A nanobody against a YCII-related domain-containing protein

The starting design is a 124-residue nanobody whose three binding loops rest on a YCII-related domain-containing protein from Micrococcaceae, possibly represented here by a single domain. All structures and binding outcomes are computed predictions, not assay results.

Target sequence: MIYSLREGADRSAVMDVYPRHKAYYEEFRAAGGGLLALGPFQAPEPGLSSMGIFTSRGEAERFVAGDPFVLDGLAQPRLLEWNAVHLA

Starting nanobody: QVQLQESGGGLVQAGESLRLSCAASGGTSSLYLMGWFRQAPGKEREFVASIFLSTGVSYAMDFVKGRFTISRDNSKNTLYLQMNSLKPEDTAVYYCAAAKEVVSPGKPEFWDYWGQGTQVTVSS

Computed backbone of the complex, before any changes:
């Protein structure tokens, strides 16, 4: 999952929604949701504001469907399947 | 071009149920997400529920959660909204919508295709 902030989404709007977003991903994970990692890029580029890693496309879909950042129209999600080698 | 046509609206009493249908045609293999919106008189169009067509993963807003269920048929060409325990506040024109990618569902302007709407009226 890649989030891009929409044009015109200002920092104060993001900071206002962030507590609901944080509560959301904590609840999603606590309920056994397949969220492995998420967070902003340290040096974000246009269209690449943050990323989340999920166990499946279905878990990513379930996450973005209820995420306050997506519902409020601040972030546009893109879902990409990744054939990763798990090295840990 | 994708076309969406709603049906199943009508007049019902509070506490009753309705099932809305949305028939999709014209290049529906490109569709990724479908959903329902509603618009009451004098109000803005409001997101109700969405479903991802390939996985069946769905979401419904809190104001209808537990009462409304979004689903689709096996062909993924028909979208349904089962509306139970209807209230006068549910009175609105209900719109079917579709998108070719995942979108911010609460923003009508991000959806690619729209139906003409079907009226649901719930009397007390």
């Amino acid at each position: 999952m890649i989030y891009s902030l929409r044009e015109g989404a200002d920092r104060s709007a993001v900071m206002d929604v962030y507590p609901r977003h944080k509560a959301y991903y904590e609840e999603f994970r606590a309920a056994g949701g397949g969220l492995l990692a998420l967070g902003p890029f340290q040096a974000p580029e246009p269209g690449l504001s943050s990323m989340g890693i999920f166990t499946s496309r279905g878990e990513a879909e379930r996450f973005v469907a209820g995420d306050p950042f997506v519902l409020d129209g601040l972030a546009q999600p893109r879902l990409l399947e990744w054939n990763a080698v798990h090295l840990a | 071009q994708v076309q969406l046509q709603e049906s199943g609206g009508g007049l019902v009493q509070a506490g009753e149920s309705l099932r809305l249908s949305c028939a999709a045609s014209g290049g529906t293999s490109s569709l990724y997400l479908m959903g329902w919106f509603r618009q009451a008189p004098g109000k803005e169009r409001e997101f109700v529920a969405s479903i991802f067509l390939s996985t069946g993963v769905s979401y419904a807003m809190d104001f209808v959660k537990g009462r409304f269920t979004i689903s689709r048929d096996n062909s993924k060409n028909t979208l349904y909204l089962q509306m139970n325990s209807l209230k006068p506040e549910d009175t609105a024109v209900y719109y079917c919508a579709a998108a070719k990618e995942v979108v911010s569902p609460g923003k009508p302007e991000f959806w690619d295709y729209w139906g003409q709407g079907t009226q649901v009226t719930v009397s007390s």

Numbering is sequential along each chain and follows no antibody scheme. In CDR1, Y32 hydrogen-bonds to R57 and E61 on a target helix. CDR2 lies alongside: F52 and T55 meet target E61, the threonine with a hydrogen bond, V57 covers target G58, E61 and R62, and Y59 rests on target A65, G66 and L71. In CDR3, V102 sits against the target strand at Q76 and P77, and S104 hydrogen-bonds to target R6 and the backbone of V70 and A75. Binder P105, K107 and F110 touch target V70, G73 and R6, respectively. Each round mutates the best design so far, the incumbent, and is judged against it.

In round 1, incorporating S54D/V103I is predicted to boost affinity. Binder S54 only grazes target E61, whereas D54 forms a salt bridge with target R57, despite the like charge of E61 nearby. Binder I103, like the valine, makes only glancing contact. The salt bridge is the likelier cause, although the mutations are not separated here. Both are carried forward.

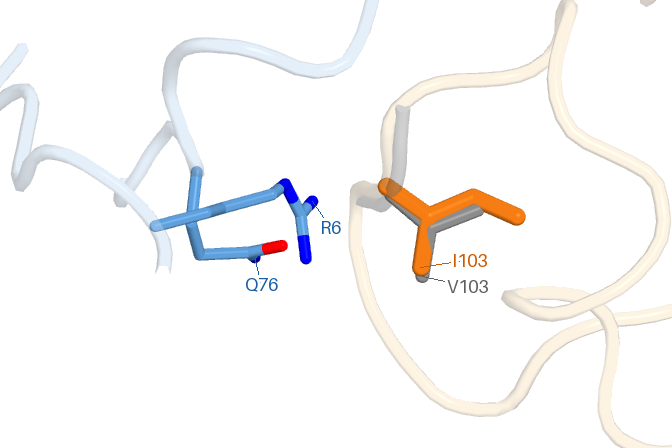
V103I near target R6 and Q76, with the old side chain gray, the new one orange and target residues blue. Only one of the repeated predictions is pictured each time, with dashes for its possible hydrogen bonds; the text follows the consensus of the predictions, so the two can differ.

The short version for T55K/S104F/G106D in round 2: much worse predicted binding. No reliable bound arrangement emerges. The mutations remove hydrogen-bonding hydroxyls from binder positions 55 and 104, a plausible cost, but none can be blamed individually.

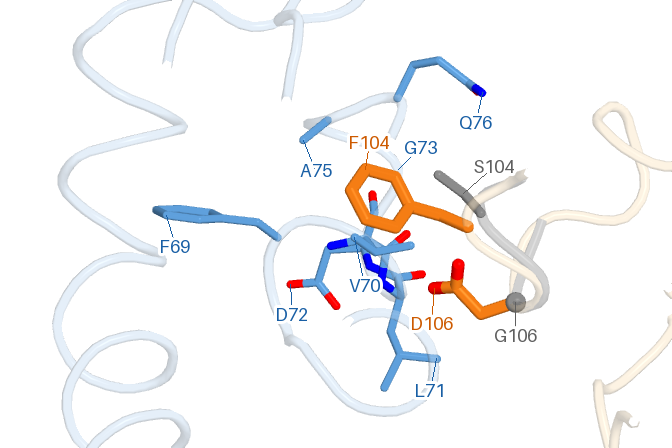
S104F and G106D, laid onto the earlier design's pose, near target V70, L71 and A75.

Swapped into the incumbent in round 3, I103L impairs predicted binding. The leucine settles against target Q76, but binder V102 loses its backbone hydrogen bond to that residue and S104 loses its close fit against target V70. Moving the side chain's branch point seems to unsettle its neighbors.

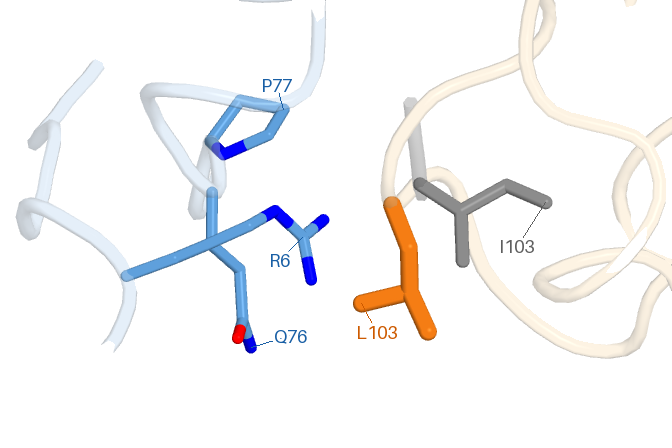
I103L near target R6, Q76 and P77.

In round 4, V102E keeps predicted binding about steady. The backbone hydrogen bond to target Q76 survives, and the side chain trades target P77 for R78. New contacts with target A65 and L71 may offset a looser hold by binder S104. The incumbent stays.

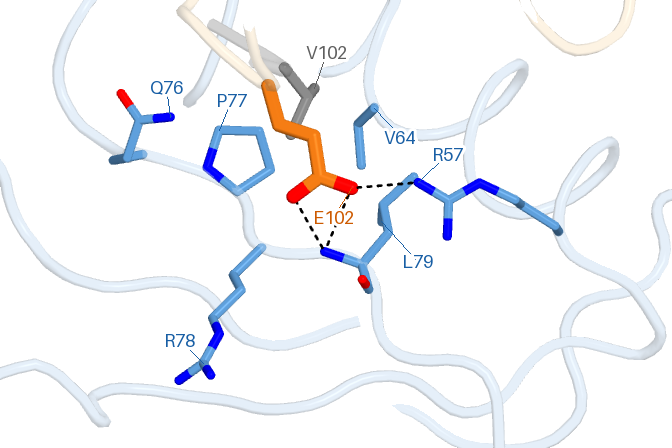
V102E near target Q76, P77 and R78.

Incorporating Y32E in round 5 is expected to reduce affinity. The tyrosine hydrogen-bonds to both target R57 and E61, while the glutamate finds no lasting partner, and binder V102 and S104 also lose hydrogen bonds. A hydroxyl, which can both donate and accept, probably suits this oppositely charged pair better than a carboxylate does.

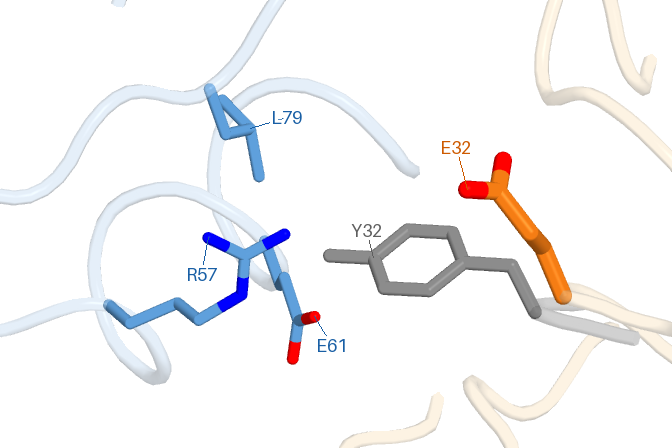
Y32E near target R57, E61 and L79.

The short version for V57A in round 6: better binding is expected. Alanine gives up contact with target E61 but keeps G58 and R62. Meanwhile binder T55 reaches target G58, P105 reaches target A65, and framework F47 reaches target L71. The smaller side chain may let the nanobody sit closer to the helix. A57 joins the incumbent.

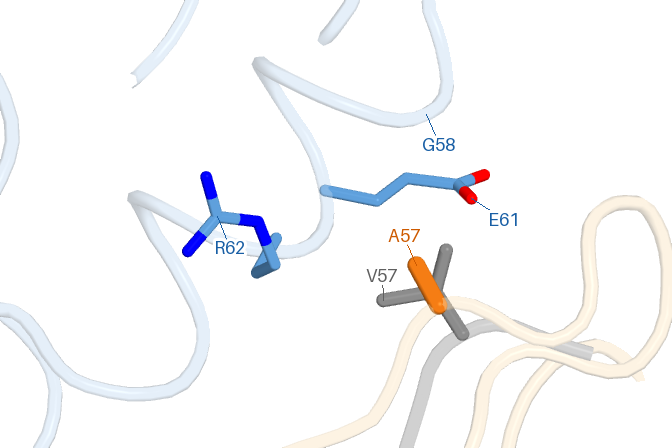
V57A near target G58, E61 and R62.

Introduced together in round 7, Y32E/D54S/P105I impair modelled binding. Binder I105 gains a backbone hydrogen bond with target V70, and S54 bonds to target E61. However, the salt bridge to target R57 disappears, as do the tyrosine's hydrogen bonds. Since Y32E is unfavorable alone, it probably explains part of the decline.

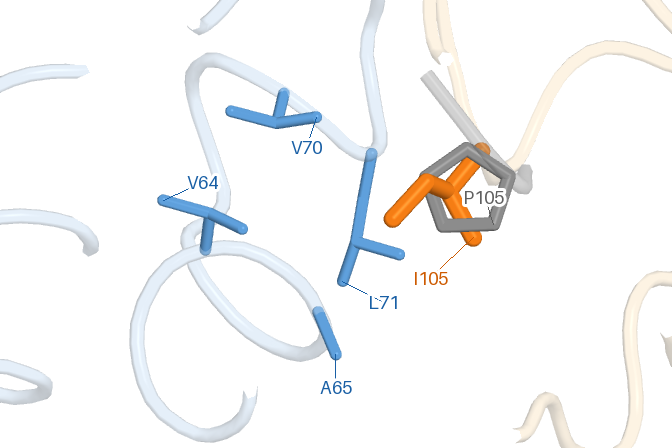
P105I near target A65, V70 and L71.

In round 8, Y32W/Y59M/F110V sharply lowers predicted binding, and the nanobody cannot be placed with confidence. The replaced aromatics had served separate patches: Y32 at target R57 and E61, Y59 around target A65, and F110 at target R6. Their individual shares in the loss are unknown.

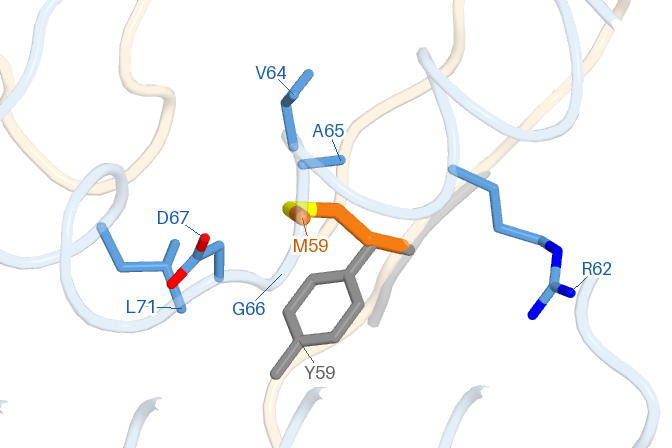
Y59M, laid onto the earlier design's pose, near target A65, G66 and L71.

Incorporating V102F/P105N/F110L in round 9 is predicted to boost affinity. Where valine met target Q76 and P77, binder F102 spreads across target V64, A65, V70 and P77, a nonpolar patch suited to a large ring. N105 replaces proline's nonpolar contacts with a hydrogen bond to the backbone of target A65. Binder L110 only brushes target R6, and S104 loses its bond to that arginine. Better burial of the patch may outweigh these losses, but the credit belongs to the set, which is carried forward whole.

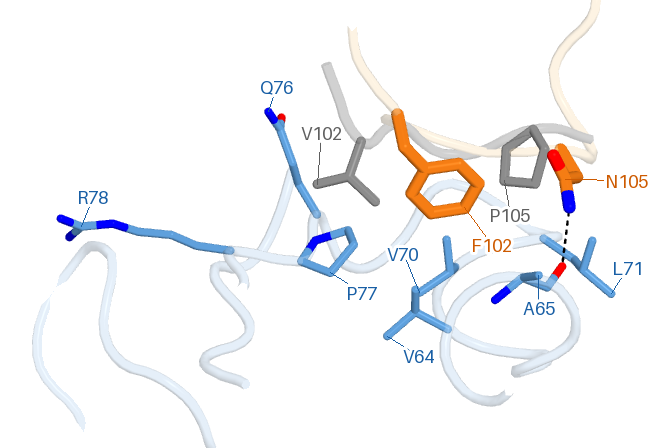
V102F and P105N near target V64, A65, V70 and P77.

The short version for Y59S in round 10: far worse predicted binding. The tyrosine lies against target Y24, A65 and G66, whereas serine scarcely reaches the latter two, and binder K107 slips off target D72. Small alanine and glycine residues leave a shallow surface that seems to need a broad side chain to cover it.

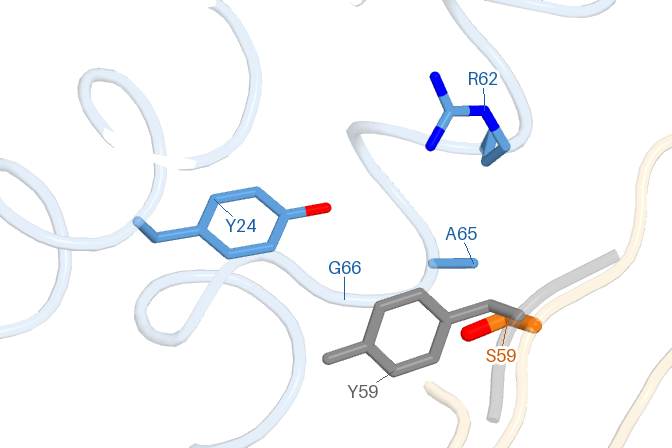
Y59S near target Y24, A65 and G66.

Swapped into the incumbent in round 11, D54T severely impairs predicted binding. Threonine hydrogen-bonds to target E61 and relieves the meeting of like charges, but forfeits the salt bridge to target R57. With no other contact changing, the charge pair appears to be worth much more than the neutral bond.

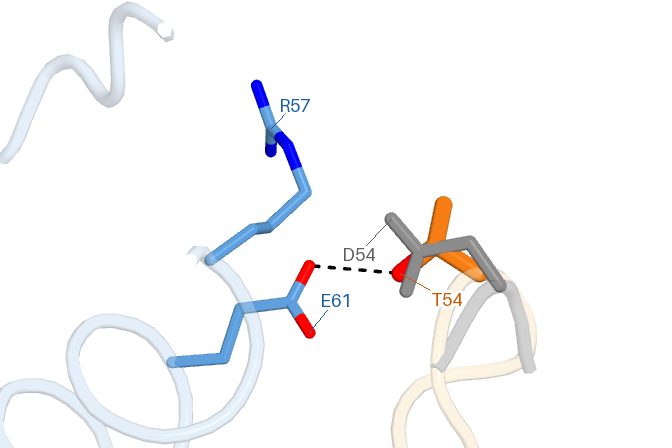
D54T near target R57 and E61.

In round 12, F52Y greatly lowers computed binding and leaves no dependable pose. The phenylalanine fits against target E61 and A65, and tyrosine adds only a hydroxyl. That group may lack room or a polar partner, though there are no new contacts to confirm either idea.

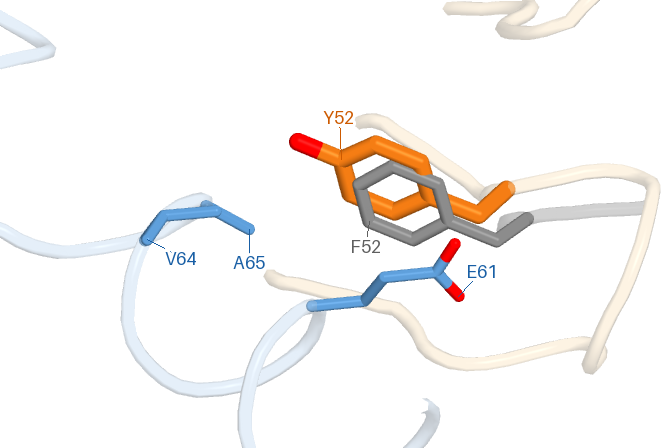
F52Y near target E61, V64 and A65.

Incorporating D54H/S104V/K107V in round 13 is expected to reduce affinity steeply, with no trustworthy placement of the nanobody. The mutations remove the acid paired with target R57, the serine bonded to the backbone of target V70 and L71, and the lysine lying on target D72 and G73. Round 11 suggests that the first loss alone could be costly.

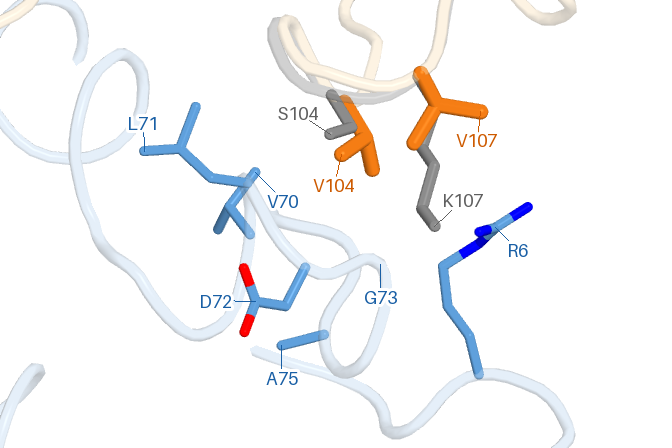
S104V and K107V, laid onto the earlier design's pose, near target V70, L71, D72 and G73.

The short version for T55L in round 14: much worse binding is predicted. Threonine nestles against target R57 and G58 while hydrogen-bonding to E61. Leucine is bulkier and has no hydroxyl, and either difference could explain why no convincing complex emerges.

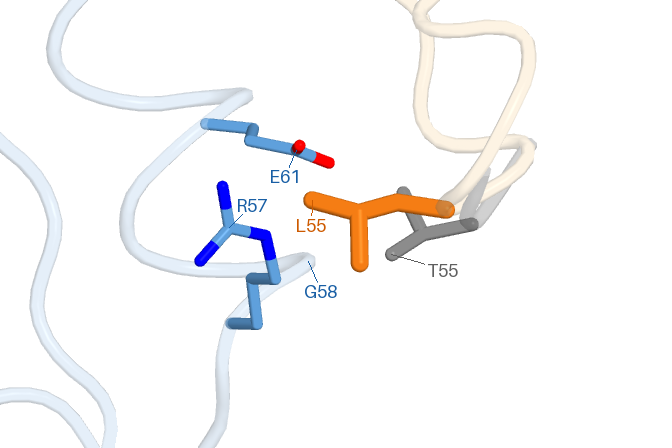
T55L, laid onto the earlier design's pose, near target R57, G58 and E61.

Placed in the incumbent in round 15, F52L/G106R/L110A strongly impairs predicted binding and leaves the pose uncertain. Binder G106 and L110 had only skimmed target L71 and R6, so loss of the F52 ring from the target helix is a natural suspect. Replacing a flexible glycine with arginine could also disturb CDR3.

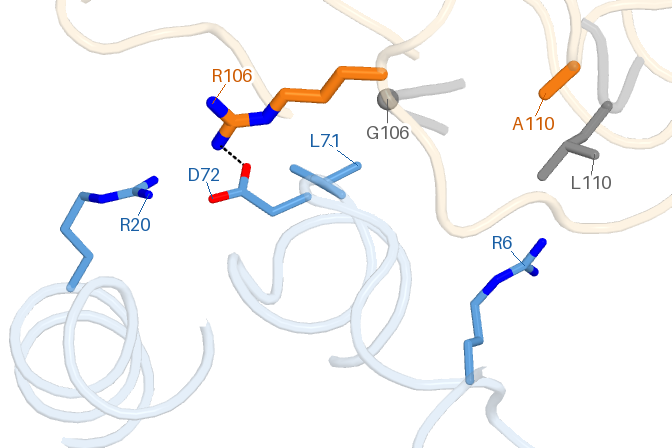
G106R and L110A near target R6, R20, L71 and D72.

In round 16, F102D lowers modelled binding. Aspartate forms a salt bridge with target R6 but abandons the ring's contacts with target V64, A65, V70 and P77. Binder I103 picks up target V64 and a backbone hydrogen bond to R6, yet these gains apparently fail to repay the lost nonpolar cover.

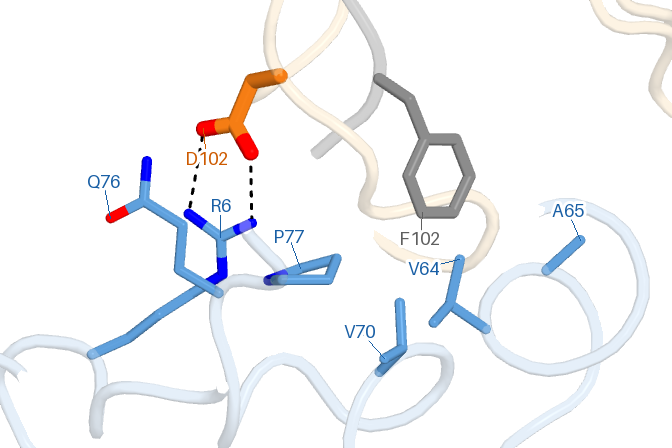
F102D near target R6, V64, V70 and P77.

Incorporating T55I in round 17 is predicted to reduce affinity greatly, and no reliable pose results. Isoleucine keeps threonine's branching near the backbone, but it is larger and cannot make the side-chain hydrogen bond to target E61. Together with T55L, this points to a need for a small, polar residue.

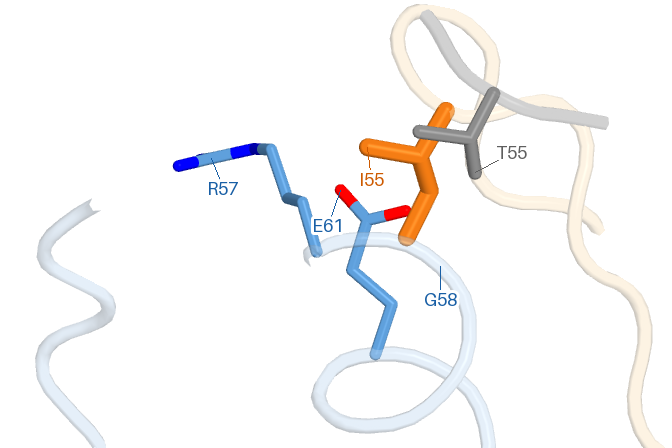
T55I, laid onto the earlier design's pose, near target R57, G58 and E61.

The short version for L33I in round 18: better predicted binding. Neither residue makes lasting contact with the target, and the only gain is that binder I103 now rests on target R6. The contacts do not explain the result directly, though a change in loop support is possible. I33 is carried forward.

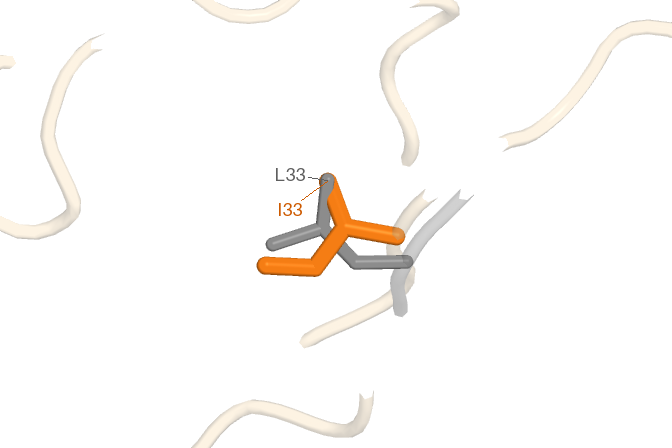
L33I, with no target residue close enough to be drawn.

Swapped into the incumbent in round 19, Y32H/Y59N impairs predicted binding. Histidine keeps the hydrogen bond to target E61 but loses R57. Asparagine bonds to the backbone of target R62 and still touches A65, but leaves G66, and binder I103 loses its contact with target R6. Each replacement seems to do only part of a tyrosine's job, though their effects cannot be separated.

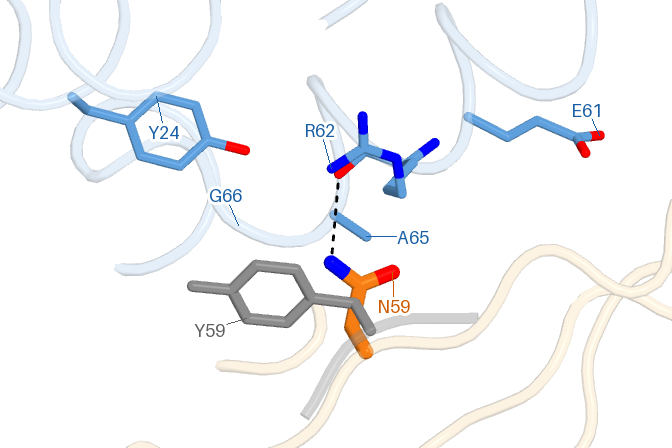
Y59N near target R62, A65 and G66.

The best design overall is the incumbent from round 18, carrying L33I/S54D/V57A/V102F/V103I/P105N/F110L. It is predicted to bind far better than the start, and its interface is modelled with confidence.

Final nanobody: QVQLQESGGGLVQAGESLRLSCAASGGTSSLYIMGWFRQAPGKEREFVASIFLDTGASYAMDFVKGRFTISRDNSKNTLYLQMNSLKPEDTAVYYCAAAKEFISNGKPELWDYWGQGTQVTVSS

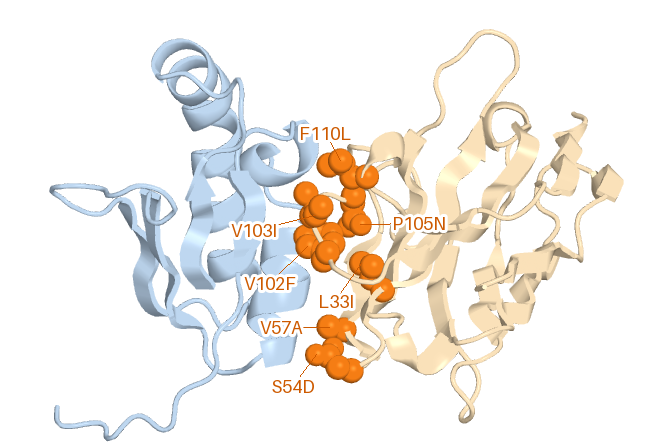
The whole final complex, with the target pale blue, the binder pale orange and side chains that differ from the start as orange spheres.

The predictions favor a binder that meets the target's R57 and E61 with closely matched polar groups: tyrosine at binder position 32 to bond with both, aspartate at 54 for the salt bridge, and threonine at 55. Along the same helix they favor phenylalanine at binder position 52, a small alanine at 57, and tyrosine at 59 to cover target A65 and G66.

In CDR3 they favor phenylalanine at 102 over the nonpolar patch formed by target V64, A65, V70 and P77. Binder S104 and N105 supply hydrogen bonds to the target backbone, and K107 lies on target D72 and G73, although none of these is tested alone. Isoleucine is preferred to leucine at binder positions 103 and 33. The changes to avoid, as modelled, are a larger nonpolar residue at 55, an added hydroxyl at 52, loss of the charge at 54, a small residue at 59, and an acid in place of the ring at 32 or 102.